# Changes to a nanobody against a molybdopterin synthase sulfur carrier subunit

Target, from an unclassified alphaproteobacterium: MNITIQFYGAFRKLGSSQRITCESPSSIAQIKSVLSSILGEGHKALIKDSVMANDTDILPNDYILMKDCTLSILPPVCGG

Starting nanobody: EVQLVESGGGLVQAGGSLRLSCVASGITDGILDMAWYRQPPGNERDWVATILPEKPLYADSVKGRFTVSRDNAKNTLYLQMNSLEPEDTATYYCWDLDRMIWGQGTLVTVSS

Modelled complex:
Amino acid sequence: MNITIQFYGAFRKLGSSQRITCESPSSIAQIKSVLSSILGEGHKALIKDSVMANDTDILPNDYILMKDCTLSILPPVCGG
Amino acid sequence: EVQLVESGGGLVQAGGSLRLSCVASGITDGILDMAWYRQPPGNERDWVATILPEKPLYADSVKGRFTVSRDNAKNTLYLQMNSLEPEDTATYYCWDLDRMIWGQGTLVTVSS
């Protein structure tokens, strides 16, 4: 399946979006792992603690994606 | 240096309304991705609302009562709080998602 990740907040410095291809089904955690591989080791911590959202809700790391979609990635908002 | 300064907090009766402001200073490229958090006395900071371009997101506990907005000409983030309840008592903070910085906070006290 093809996932488009739109970049917001601190992620905007890395681009406007990133398209990834992954297995169906995949978790948000698996999507983050693929994104870390693409963007490189220097961004692994930012991505690990990031928040993924769809158009209406924040999605937890164990949320399962079944088909092509568009997500938003936000920098960490807790712990600051 | 970029700073965020919240204002508009105070004492209000249950059922009342307040409008909070967060002014960003020391910036030349505007505000874009912003959020409100709140910290109840003796508790951790909780997410309240996030505003992206044309896409607000809200915590379930505030949906329908709170509205986040921004005025980019003034580099100001707003939180309109209606139908306030004693459980809304907290220090309210703005958060800049791009710069990953906090404001100093403004205290809201809702009395019964």

Residues are numbered sequentially along each chain, not by an antibody scheme. All structures and binding outcomes were computed, and none was measured.

The site comprised the target's Tyr8–Arg12 stretch, its acidic loop around Asp55, and the segment from Ser72 to its C-terminal tail. In the starting model, nanobody CDR1 faced the first, CDR2 reached the loop, and CDR3 lay against target Gly9, Ala10, Leu74 and Pro75. Each round modified the parent, the best design up to that point.

## Round 1: L52E/K55H

With L52E/K55H, predicted binding was far weaker, and the model could not place the nanobody reliably. In CDR2, Leu52 had rested against target Tyr8 and Leu74, while Lys55 formed a salt bridge with target Asp55 and a hydrogen bond with Ser72. Burying a carboxylate and substituting a short, mostly neutral histidine could each have been costly.

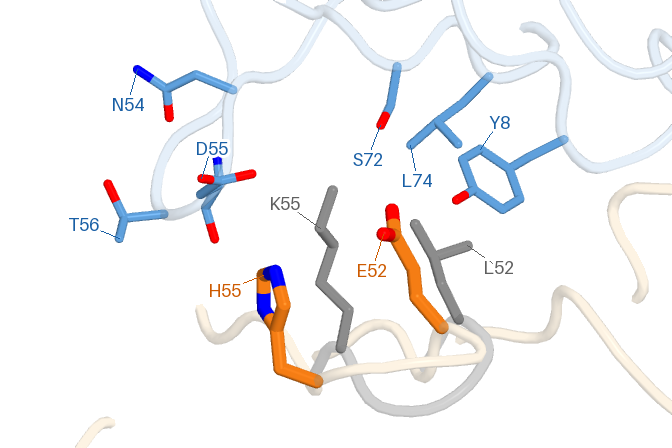
L52E/K55H laid onto the parent's pose near target Tyr8, Asp55, Ser72 and Leu74, with old side chains gray, new ones orange and target residues blue. Dashes in these pictures mark polar contacts in a single prediction; a bond that most other predictions lack is treated as absent in the text.

## Round 2: P53G

P53G strengthened predicted binding and became the parent. The CDR2 proline had leaned on target Tyr8, whereas glycine only grazed Tyr8 and Arg12. The contacts did not explain the gain, though a more flexible loop may have settled better.

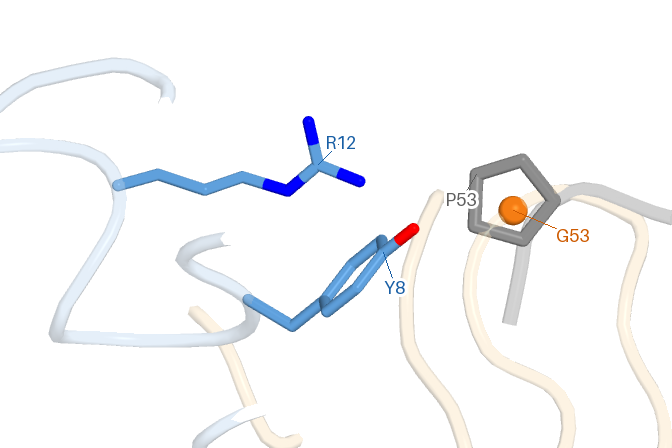
P53G beside target Tyr8 and Arg12.

## Round 3: L57F/L97Y

The L57F/L97Y variant was less likely to bind, by the model. CDR2 position 57 shifted from target Thr56 to Asp55. In CDR3, Tyr97 kept leucine's backbone hydrogen bond to target Ala10 and its packing on Leu74 and Pro75, adding Val77. However, nanobody Lys55 lost target Ser72, and nanobody Trp95 left target Cys78.

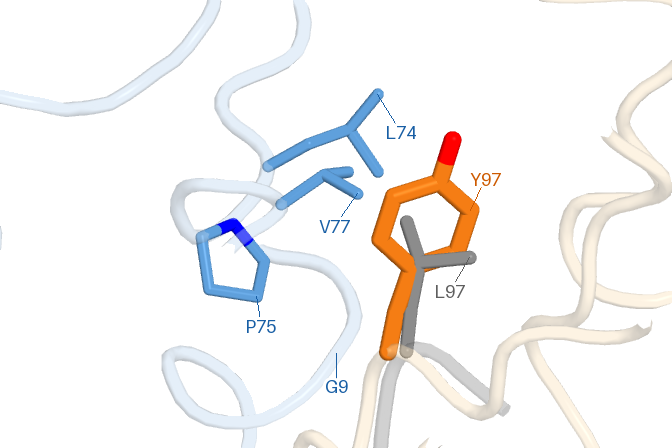
L97Y among target Gly9, Leu74, Pro75 and Val77.

## Round 4: T50D/K55R

T50D/K55R made predicted binding much weaker, leaving no dependable pose. CDR2 Thr50 had brushed target Leu74, so aspartate probably brought charge to a nonpolar spot. Arginine kept Lys55's charge but may have fitted poorly between target Asp55 and Ser72. Either change could have been responsible.

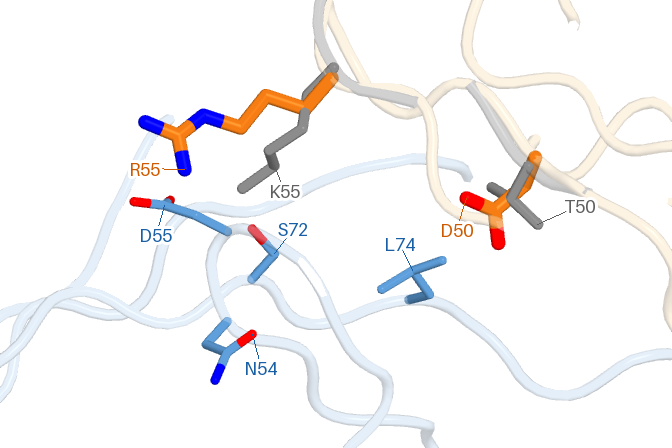
T50D/K55R laid onto the parent's pose near target Asp55, Ser72 and Leu74.

## Round 5: L57F

Alone, L57F weakened predicted binding. The ring again lay on target Asp55 instead of Thr56, and nanobody Lys55 lost its salt bridge to that aspartate. Phenylalanine seemed to crowd the lysine, which could also account for round 3.

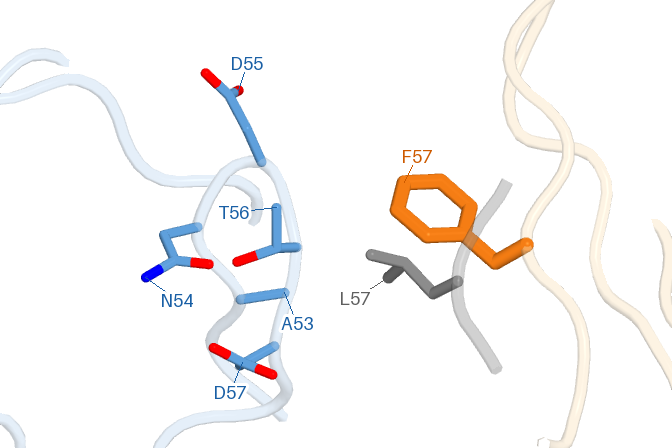
L57F beside the target segment from Ala53 to Asp57.

## Round 6: L52F/D98T

Predicted binding was essentially unchanged by L52F/D98T, and the parent stayed. Phe52 added target Ser72 to its Tyr8 and Leu74 contacts, while nanobody Lys55 lost its bond to that serine. CDR3 Thr98 still touched target Gly9 but lacked aspartate's hydrogen bond to its backbone. Extra packing may have offset the lost bonds.

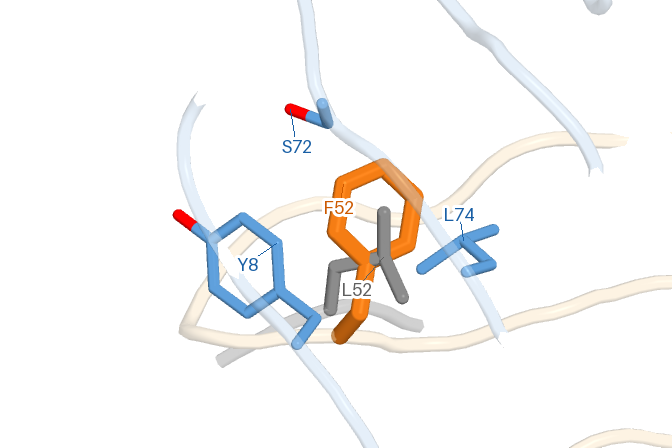
L52F near target Tyr8, Ser72 and Leu74.

## Round 7: D33V/L52M

D33V/L52M left the nanobody far less likely to bind, by the model, with no trustworthy pose. CDR1 Asp33 had packed against target Tyr8 and Gly9, hydrogen-bonded to the Gly9 backbone and paired with Arg12. Valine could make neither polar interaction, making it the likelier cause, although Met52 was not tested separately.

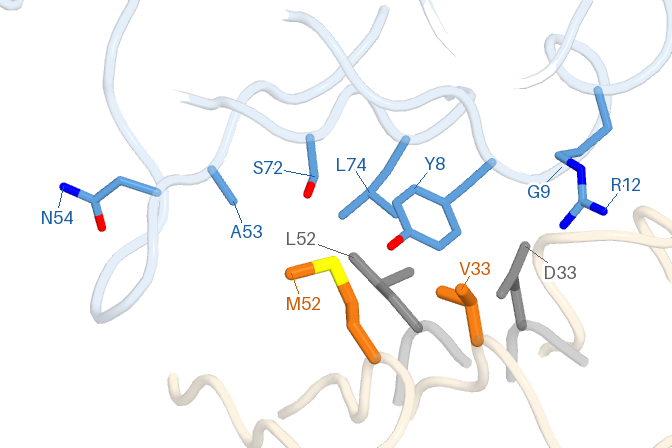
D33V/L52M near target Tyr8, Gly9, Arg12 and Leu74.

## Round 8: L52Y

L52Y gave weaker predicted binding. Like phenylalanine, tyrosine contacted target Tyr8, Ser72 and Leu74, and the bond from nanobody Lys55 to Ser72 vanished. Nanobody Trp102 also lost its hydrogen bond to the target Cys78 backbone, although nanobody Leu57 gained contact with target Asp57. An aromatic ring here appeared to compete with the lysine.

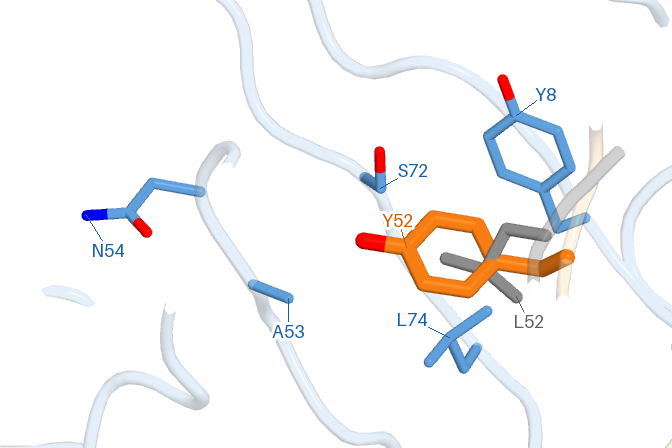
L52Y near target Tyr8, Ser72 and Leu74.

## Round 9: L52I/P56R

Predicted binding was stronger with L52I/P56R, and both changes were carried forward. Ile52 preserved the nonpolar contacts with target Tyr8 and Leu74. Pro56 had skimmed target Asp55, and Arg56 found no lasting partner. Nanobody Lys55 gained a hydrogen bond to target Gln6, while nanobody Asp98 lost its bond to target Gly9. CDR2 may have seated better, but neither change could be credited alone.

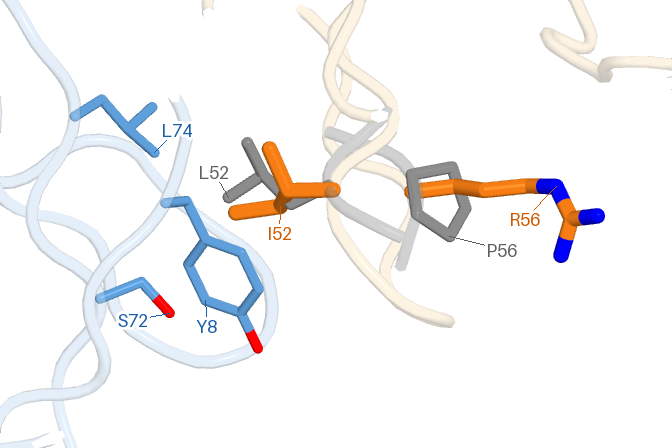
L52I/P56R with target Tyr8, Ser72 and Leu74.

## Round 10: L97Y

L97Y by itself left predicted binding about level and was not kept. Tyrosine retained the backbone bond to target Ala10, which needs no particular side chain, and extended its packing from Leu74 and Pro75 to Val77. Nanobody Leu57 gained target Asp57 and nanobody Met100 lost target Ala10, suggesting an even trade.

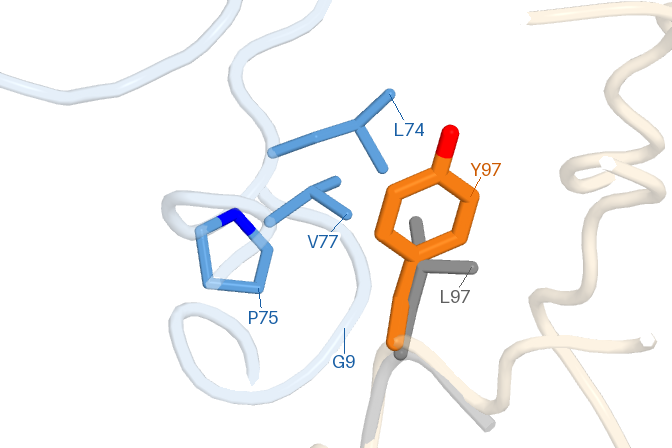
L97Y against target Leu74, Pro75 and Val77.

## Round 11: M100K

M100K sharply weakened predicted binding, and no reliable pose emerged. CDR3 Met100 had covered target Ala10 and Pro75. Lysine is similarly long, but these nonpolar residues probably offered nothing to compensate its charge.

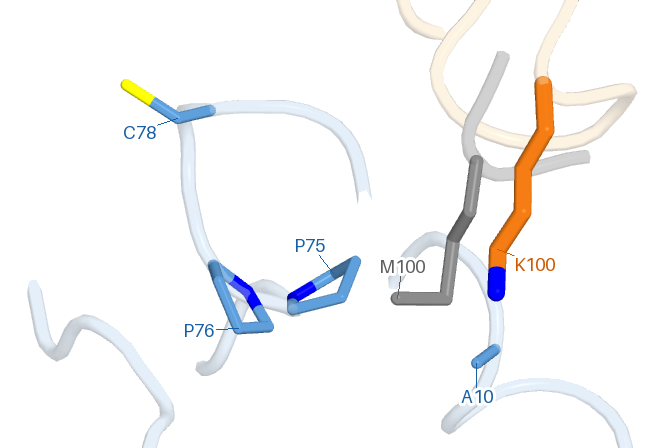
M100K near target Ala10, Pro75, Pro76 and Cys78.

## Round 12: D33E

By the model, D33E was far less likely to bind, and its placement was uncertain. The charge was conserved, so geometry probably mattered. One extra methylene may have stopped the carboxylate from engaging both the target Gly9 backbone and Arg12.

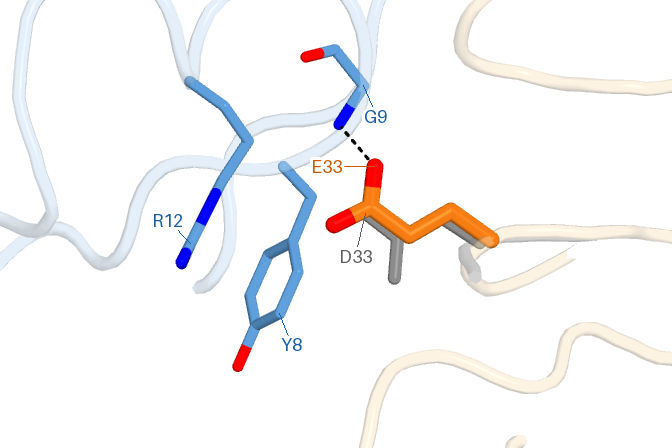
D33E beside target Tyr8, Gly9 and Arg12.

## Round 13: L57P

Predicted binding fell steeply with L57P. Leucine's contact with target Thr56 disappeared without replacement, as did a salt bridge from framework Lys63 to target Asp57. Proline may have distorted the end of CDR2 as well as shortening the side chain.

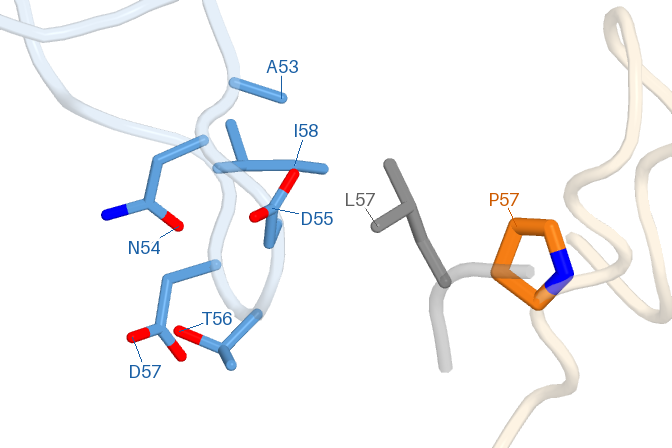
L57P beside the target segment from Ala53 to Ile58.

## Round 14: Y58I/D98A

Y58I/D98A made no appreciable difference to predicted binding and was set aside. CDR2 position 58 had no persistent target contact before or after. Ala98 stayed on target Gly9 but gave up the salt bridge to Arg12, against which nanobody Ile31 packed in place of Leu32. The charge at position 98 thus appeared dispensable.

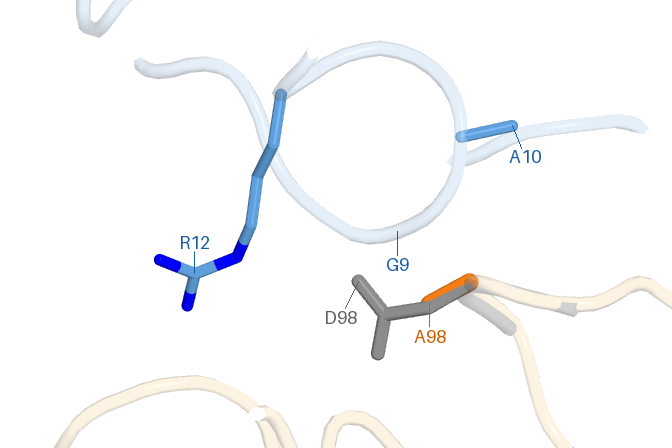
D98A near target Gly9, Ala10 and Arg12.

## Round 15: D33S/T50Y

With D33S/T50Y, predicted binding was much weaker. Ser33 made only glancing contact with target Tyr8 and Gly9, without aspartate's hydrogen bond or salt bridge. Tyr50 added packing on target Ile58 and Leu74, but nanobody Leu32 lost target Arg12 and nanobody Lys55 lost target Gln6. Removing Asp33 was a plausible cause, though tyrosine's bulk may have contributed.

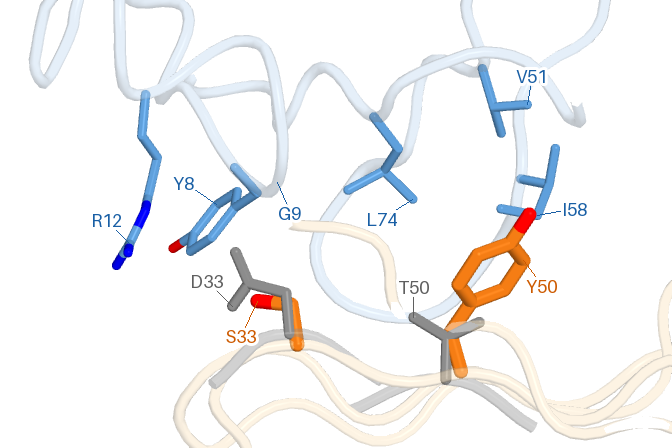
D33S/T50Y near target Tyr8, Gly9, Arg12, Ile58 and Leu74.

## Round 16: L97Y/D98Y

L97Y/D98Y was more likely to bind, by the model, and became the parent. Tyr97 kept leucine's contacts with target Ala10, Leu74 and Pro75. Tyr98 traded the salt bridge for packing across target Gly9, Arg12 and Lys13, whose long side chains can support an aromatic ring. Nanobody Trp102 gained contact with target Gly80. Since L97Y alone had been neutral, the gain probably came from Tyr98 or the pairing.

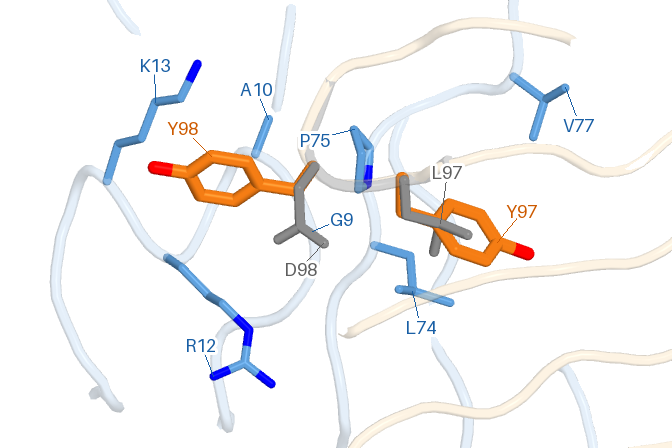
L97Y/D98Y with target Gly9, Ala10, Arg12, Lys13, Leu74 and Pro75.

## Round 17: G53Y/Y98W

G53Y/Y98W weakened predicted binding. Tyr53 packed against target Tyr8, which glycine had only grazed, and Trp98 covered the same target Gly9, Arg12 and Lys13 as tyrosine. The contacts did not explain the decline, though lost CDR2 flexibility would agree with round 2.

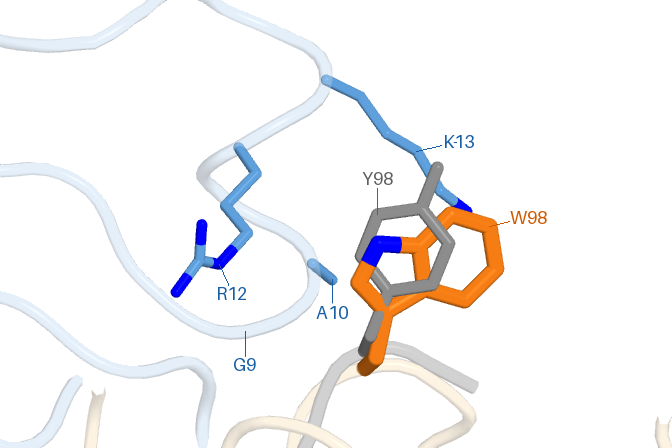
Y98W beside target Gly9, Ala10, Arg12 and Lys13.

## The resulting design

The best design, from round 16, carried L52I/P53G/P56R/L97Y/D98Y. Its predicted binding was far stronger than the starting nanobody's, and its interface was modelled with confidence.

Final nanobody: EVQLVESGGGLVQAGGSLRLSCVASGITDGILDMAWYRQPPGNERDWVATIIGEKRLYADSVKGRFTVSRDNAKNTLYLQMNSLEPEDTATYYCWDYYRMIWGQGTLVTVSS

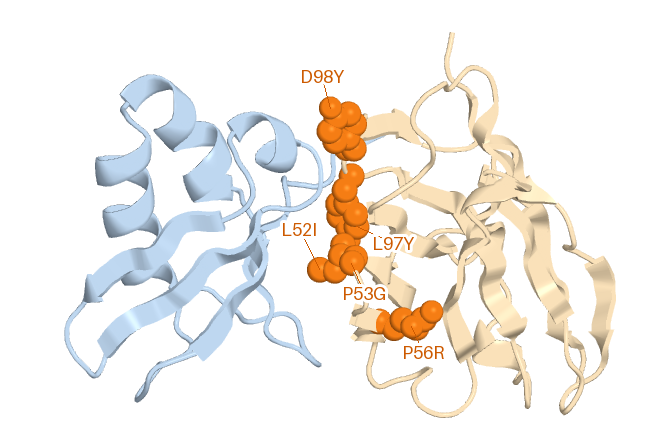
The final complex, with the target pale blue, the nanobody pale orange and side chains that differ from the start as orange spheres.

## What the target wants from a binder

The predictions favored aspartate at nanobody position 33, bridging the target Gly9 backbone and Arg12, and lysine at 55, reaching target Gln6, Asp55 and Ser72. Around these, they favored an aliphatic residue at 52 against target Tyr8 and Leu74, glycine at 53, and leucine at 57 on target Thr56.

In CDR3, they favored tyrosine at 98 across target Arg12 and Lys13, leucine or tyrosine at 97 with its backbone bonded to target Ala10, and methionine at 100 over target Ala10 and Pro75. Framework Tyr37 and Trp102 held the target's tail in the model, while Trp47 and Lys63 met target Ile58 and Asp57, though none was varied.

The predictions argued against replacing Asp33, even with glutamate, and against lysine at 100, tyrosine at 52, and phenylalanine or proline at 57. Acidic residues at 50 or 52 and replacements of Lys55 also looked unfavorable, but were tested only in pairs.